The binder covers an exposed strand and the neighbouring nonpolar surface of its target, a GntR family transcriptional regulator from Yersiniaceae. All structures here, and all verdicts on whether a swap helps, harms or preserves binding, are computed rather than measured.

Target: MVYAEVVKFLRDRVNSLEYKVGDIFPSEQKLAIALNISRNTLRKAMTVLVDEGLLEKRHGSGTYIRNKNIQPNISALKSFSENAQQAGKNCTSKVLKFMVIKSDANISSQLRIKNGDQVYYIRRLRFIDDKPVQLEDTWMSVALFPDLSLRDMVNSKFAYIELNCGMTIAGCYETFMPIIPDKEVANLLKISPREPALQLTTQAIDIKGVHLDYSLLTSNVHEFRVKYFWPRQRPENNSP

Starting binder: MDEEKKRIVIAFIVEYIYKRYGLDVEIKLKFEGDTVIANITDKKTGKWQQLTILNTDFFIDLLLNH

Computed backbone of the complex, before any changes:
Amino acid sequence: MVYAEVVKFLRDRVNSLEYKVGDIFPSEQKLAIALNISRNTLRKAMTVLVDEGLLEKRHGSGTYIRNKNIQPNISALKSFSENAQQAGKNCTSKVLKFMVIKSDANISSQLRIKNGDQVYYIRRLRFIDDKPVQLEDTWMSVALFPDLSLRDMVNSKFAYIELNCGMTIAGCYETFMPIIPDKEVANLLKISPREPALQLTTQAIDIKGVHLDYSLLTSNVHEFRVKYFWPRQRPENNSP
Amino acid sequence: MDEEKKRIVIAFIVEYIYKRYGLDVEIKLKFEGDTVIANITDKKTGKWQQLTILNTDFFIDLLLNH
């Protein structure tokens, strides 16, 4: 990888939805191995992100997400990105469930494992400024991830997969679908059970084609900032 | 799908992807009835995403009313 490509890759990782402010970021050693580049090249690239204020090195503890950038380079989207308060908002998570269960036919099919194989079932509730915005249900193979812990899920599932397990995520399948949530989900998200929510189904795939997880994310619509994609509703909208 | 609805879906996909990958991506869209499929590739890393939106009319109504 060319040095500029390494910097771009790391910046995109920092700014992805898998990390929030305060999360631990992978170490220089683990990233250098994962990307098959020299430690000196990676250290220089990480220093760029530290200098930009995206990462923070804490002596003896590691590197952490300090801030996230709004991407500045598309003029038509700048008006939507004026709400840069996203990048500075307090994002937290709470693990509501963490258990081992036997997979059913749907879960086993999504993970490409045998029906009845053991899976972790993890339920997380994500908050922005202490308001619940997203409920995540995740299933992961116990056989593939035998040492997965509660702390790994609190910190970063993505970091656990890539750094502790040495896997490289190649891509993902994502499907959006509006749903009417059940009462439990509506209560957790603090929305009316008659109010629609947005469900996202995801599957991460590594470079060898291995299915790494299966997740259902249920969100209230405000998380996706629908108001910022649509022209402001002003009386002067006088289209014929 | 009419042109106004296509524009809204494209704007959503662009903003969603922009926040995750920045502008250095290739996006290929396919509109099939009430389903939209976006294939996204990071031009530098080759990392890919396939994003599907089911029930696009209802999805758009949800976005516009919130």

The binder's third strand pairs backbone to backbone with the target strand from A170 to F176, while its two helices cover target F176, P178, L198, V221 and F229. Swaps always name binder residues. Each design builds on the best so far, the working design, which stands until a replacement is announced.

With E4L, E15R, K47N and F58Y, is binding to the target tightened or loosened?

Result: Greatly loosened, by the look of the prediction, with no reliable placement. In the third strand, K47 lay against target A170; in the second helix, F58 covered target P178 and P196. Shortening one and adding a hydroxyl to the other may disturb that packing.

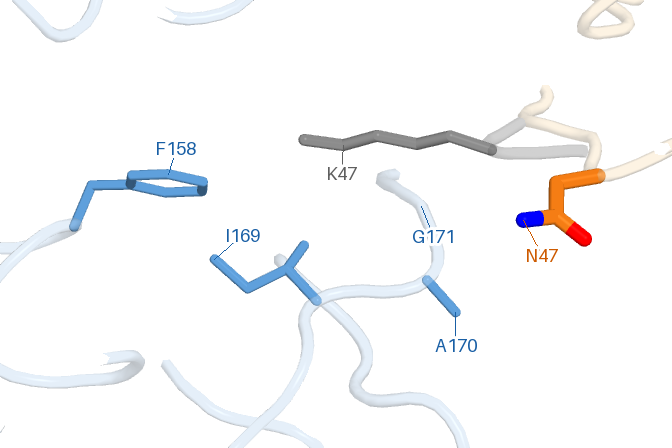
K47N, with the old side chain gray, the new one orange, and target I169, A170 and G171 blue. The close-ups each come from a single predicted structure, whose polar contacts are dashed; the text goes by what most predictions agree on, which may be fewer bonds.

Does the binder bind the target better with Y16R, Y18E, L23M and Q50P?

Result: No, it is predicted to bind far worse, and its position is uncertain. Q50 made backbone hydrogen bonds with target C172 and E174. Proline lacks the amide hydrogen that such pairing needs, making it a likely culprit. Y16R also removes a first-helix ring from target F176.

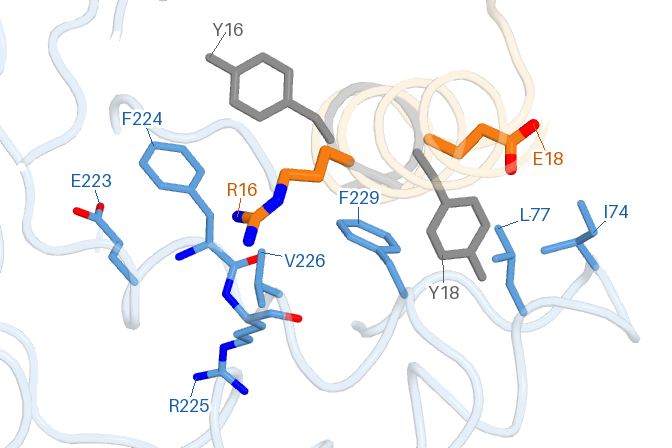
Y16R and Y18E, with target I74, L77, F224 and F229.

Is the R20Y, K47F, W48F, F58K variant a stronger binder?

Result: No, it is modelled as much weaker, without a convincing complex. The swaps remove R20's salt bridge to target E174, shrink the strand tryptophan that spanned target A170 to Y173 and I205, and put a charge where F58 covered prolines. Any could be costly.

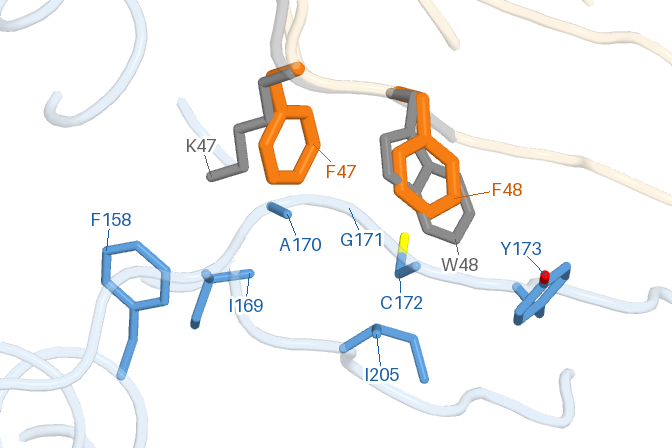
W48F and K47F, with target A170, Y173 and I205.

With A11M, R20V, W48F and H66D, is binding tightened or loosened?

Result: Sharply loosened in the prediction, which cannot place the binder securely. The tryptophan and the salt bridge go again, and an acid replaces the terminal histidine that touched target V221. The repetition casts suspicion on positions 20 and 48 without separating them.

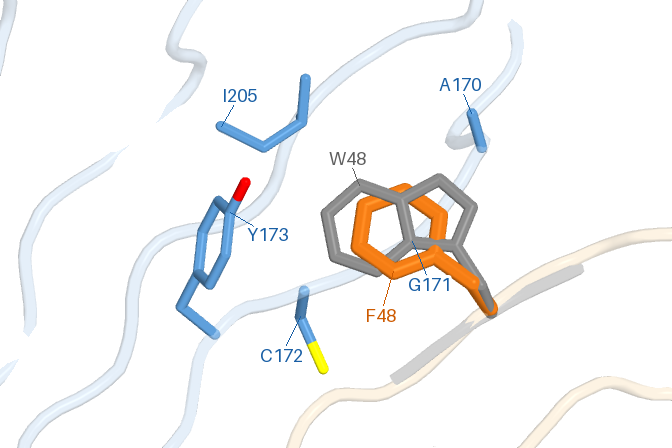
W48F, with target G171, Y173 and I205.

Does the binder bind better with E15N, R20K, L23P and Q49K?

Result: No, predicted binding is about the same. K20 preserves the salt bridge to target E174, and on the strand K49 turns a hydrogen bond to that acid into a salt bridge. N15 only grazes the target, and loop residue P23 stays clear. The contacts leave the lack of gain unexplained.

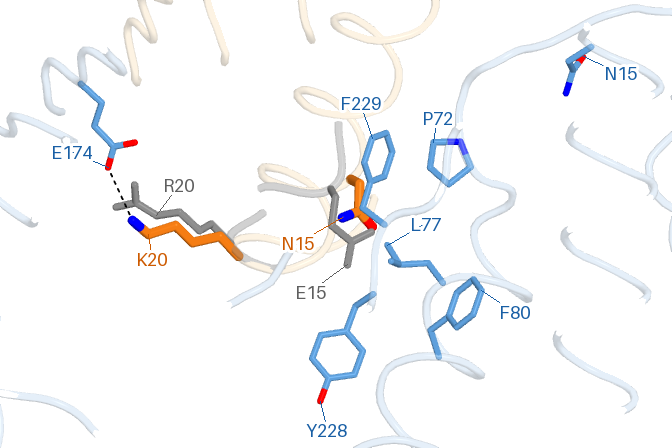
E15N and R20K, with target L77, E174 and Y228.

Is the D24E, L51P, I53Y, L63F variant a stronger binder?

Result: No, it is expected to be far weaker, and no dependable arrangement emerges. L51 and I53 both rested on target F176. Proline probably distorts their strand, and tyrosine may crowd the site. L63, in the second helix, only brushed target V221.

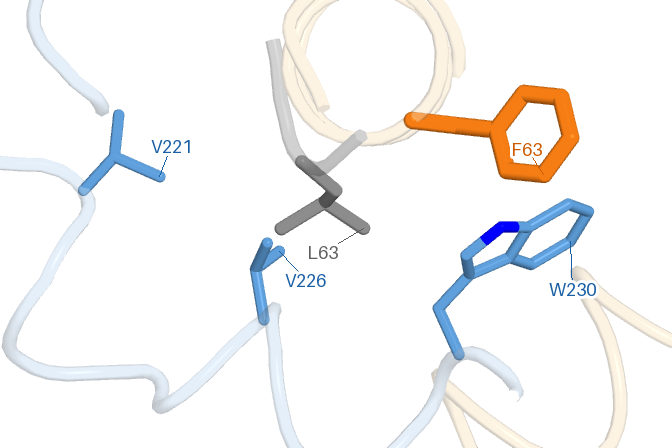
L63F, with target V221, V226 and W230.

With R20K and Q50V, is binding tightened or loosened?

Result: Tightened, by the look of the model, and this becomes the working design. K20 keeps the salt bridge to target E174, while V50 keeps the backbone pairing and contact with target Y173. Valine favors strands and may steady this one, though neither swap is tested alone. The binder shifts, bringing its F12, V14 and E15 to target I74, E52 and R11, respectively.

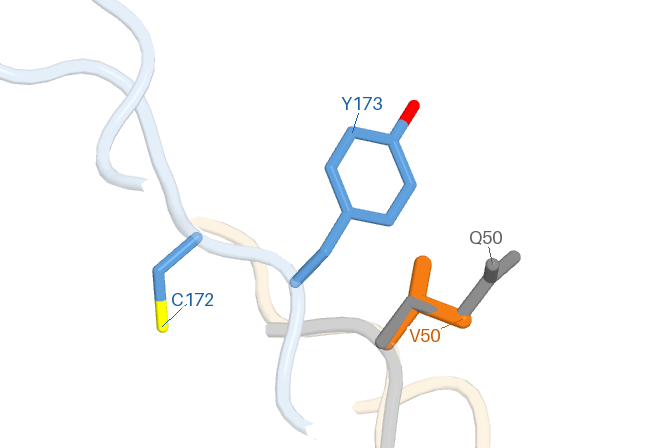
Q50V, with target C172 and Y173.

Does the binder bind better with E15M, K47L, L51V and L63Q?

Result: No, computed binding is far worse, with no trustworthy placement. E15 and K47 had salt bridges to target R11 and E162, which nonpolar replacements cannot make. Valine shortens position 51's reach toward target F176, and glutamine makes position 63 polar where it met target F224 and V226. The blame cannot be divided.

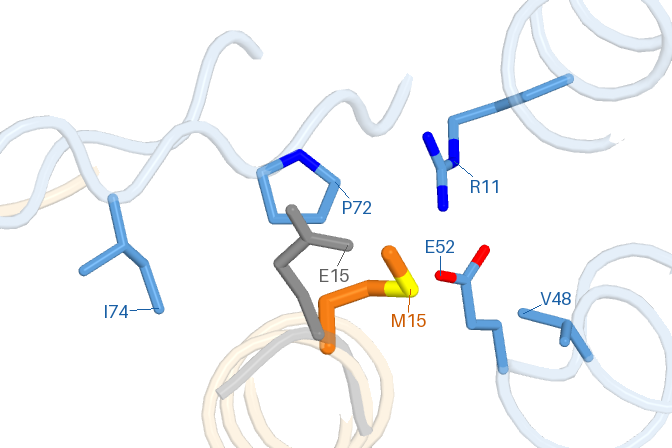
E15M, with target R11, E52, P72 and I74.

Is the K47R, W48V, V50I, L64V variant a stronger binder?

Result: No, it is predicted to be much weaker, its position unresolved. K47R keeps the charge, V50I keeps the branching, and L64V trims a contact with target V226. The drastic swap is W48V: valine probably cannot fill the broad patch that tryptophan covered.

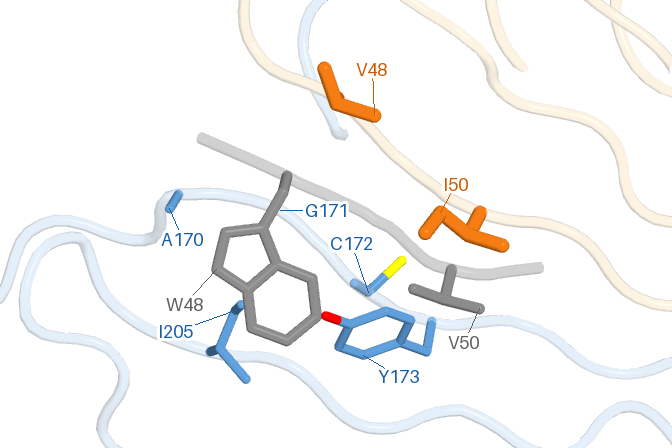
W48V and V50I, with target A170, C172, Y173 and I205.

With E4D, L23I, L54Q and F58H, is binding tightened or loosened?

Result: Loosened, going by the prediction. Position 4, in the first helix, loses its hydrogen bond to target Y228, and position 23 leaves target Y3. Q54 and H58 retain their predecessors' partners, although the more polar histidine may suit target P178 less well. The binder also shifts, so no single cause stands out.

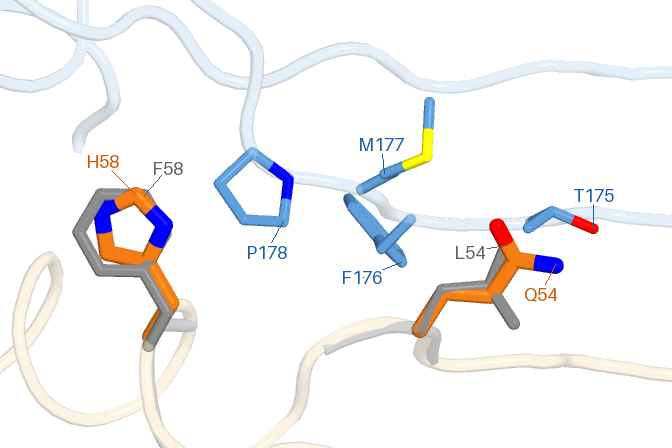
L54Q and F58H, with target T175, M177 and P178.

Does the binder bind better with E15N, K19D, L54K and L63M?

Result: Yes, predicted binding improves, and all four swaps enter the working design. In the first helix, D19 forms a salt bridge with target K227 and hydrogen bonds with target S81 and Y228. N15 gives up the bridge to target R11, but escapes the like charge of target E52 and bonds to the backbone of target Y228. Flexible M63 settles among target L198, V221, F224, R225 and F229, while K54 keeps leucine's contacts. Better seating of both helices plausibly explains the gain.

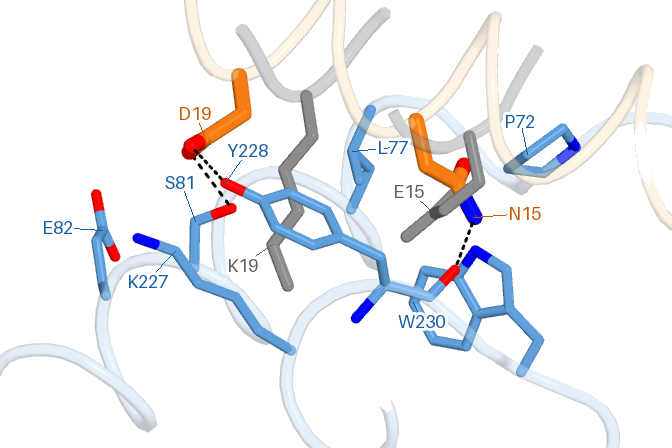
K19D and E15N, with target L77, S81, K227 and Y228.

Is the E4M, D19E, F58A, F59R variant a stronger binder?

Result: No, it is computed to be far weaker, with no credible complex. F58 covered target P178 and P196, and F59 met target L198 and F229. Removing one ring and replacing the other with a charge likely spoils this nonpolar patch. The longer E19 may also misalign the bonds aspartate made.

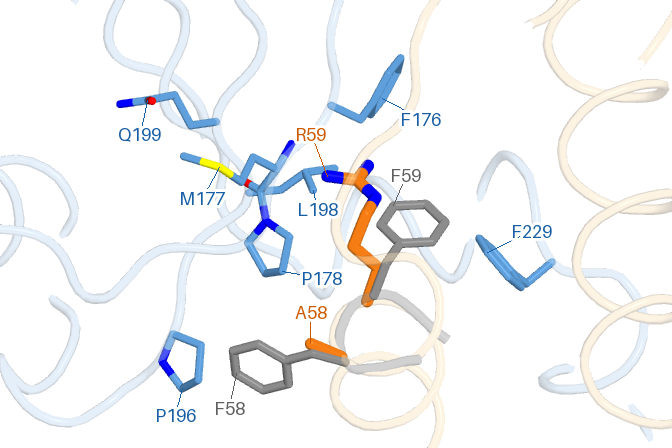
F59R and F58A, with target P178, P196, L198 and F229.

With R7M, Y21W, Q49E and T52V, is binding tightened or loosened?

Result: Loosened, as modelled. Q49 hydrogen-bonded to target E174, whereas E49 sets acid beside acid, so repulsion is a reasonable suspect. V52 preserves the strand pairing and M7 adds contact with target W230, but binder F12 slips off target Y228 and F229.

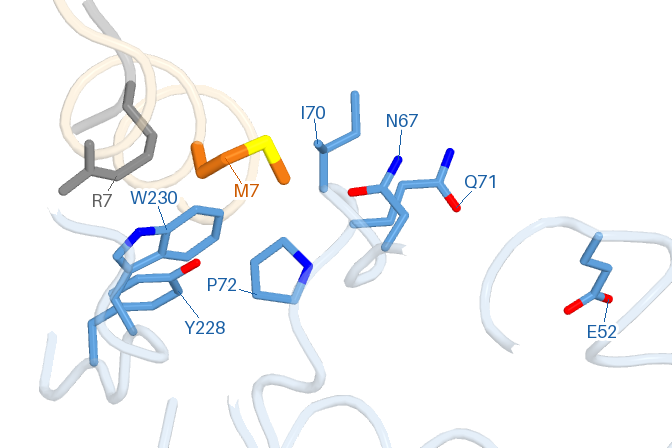
R7M, with target I70 and W230.

Does the binder bind better with R7A and L62A?

Result: No, it is expected to bind worse. In the first helix, A7 no longer reaches target I70. In the second, A62 still touches target P196 and keeps its backbone bond to target R225, but loses target V221. The lost packing seems to outweigh new contacts made by binder F58 and H66.

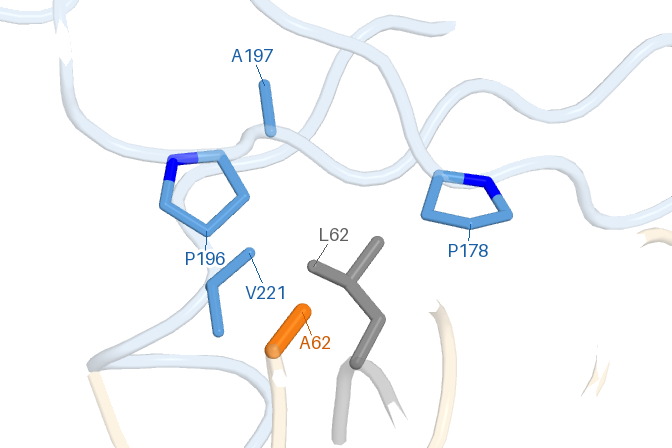
L62A, with target P196 and V221.

Is the Y21L, L29I, Q49K, N65K variant a stronger binder?

Result: Yes, it is predicted to be stronger, and it becomes the working design. K49 forms a salt bridge with target E174, and K65, near the chain's end, gains a backbone hydrogen bond to target R225. L21 and I29 make no lasting target contact. Charge pairing fits the setback with Q49E, yet Q49K earlier appeared in a design that gained nothing, so its value may depend on its companions.

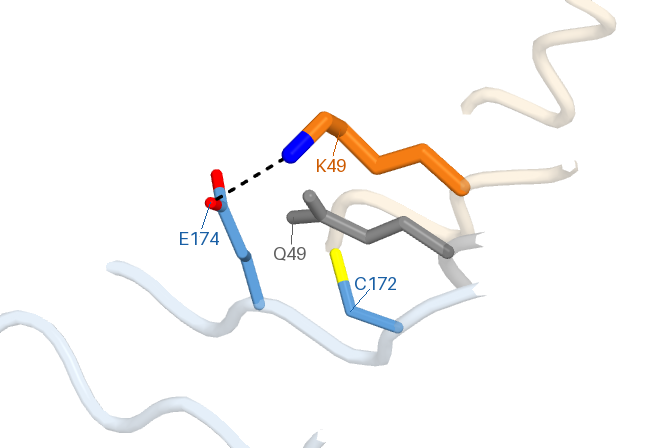
Q49K, with target C172 and E174.

With E4F, K20R, W48Y and L64F, is binding tightened or loosened?

Result: Greatly loosened, by the look of the computation. Y48 keeps the backbone pairing but loses tryptophan's packing against target C172 and I205 and its additional hydrogen bond to the backbone of target A170. Binder F12 and Y16 also leave target Y228. F64's new contact with target V226 apparently cannot compensate.

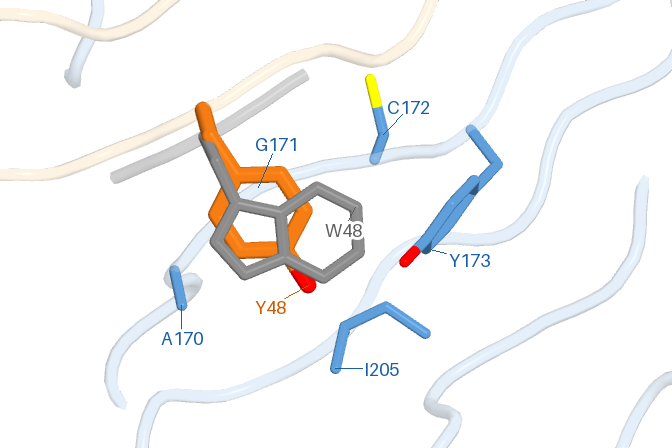
W48Y, with target A170, C172, Y173 and I205.

Does the binder bind better with I8V and Y18Q?

Result: No, about the same in the prediction, and neither swap is kept. Both lie in the first helix. V8 rests against target F229, which isoleucine only skimmed, while Q18 drops glancing contacts with target V48 and E52. These peripheral changes may be minor or may cancel.

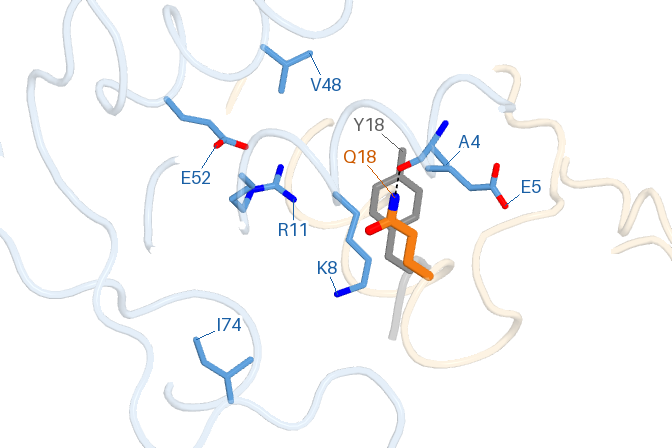
Y18Q, with target V48 and E52.

The best design overall carries E15N, K19D, R20K, Y21L, L29I, Q49K, Q50V, L54K, L63M and N65K, and is predicted to bind far better than the start.

Final binder: MDEEKKRIVIAFIVNYIYDKLGLDVEIKIKFEGDTVIANITDKKTGKWKVLTIKNTDFFIDLMLKH

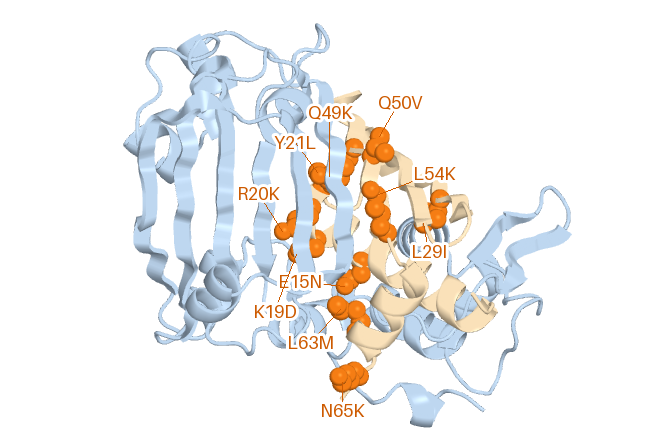
The final complex, with the target pale blue, the binder pale orange, and side chains that differ from the start as orange spheres.

Against this target, the predictions favor a strand paired through binder positions 48, 50, 52 and 54, with tryptophan at 48 reaching target I205, lysine at 49 facing target E174, valine at 50, and aliphatic residues at 51 and 53 over target F176. In the first helix, they favor aromatic F12 and Y16, plus aspartate at 19 for target K227 and Y228. In the second, they favor bulky nonpolar F58, F59, L62 and M63.

Because swaps always come in groups, these preferences are inferences. On that evidence, avoid proline in the pairing strand, anything smaller than tryptophan at 48, an acid at 49, and small or charged side chains on the second helix's nonpolar face.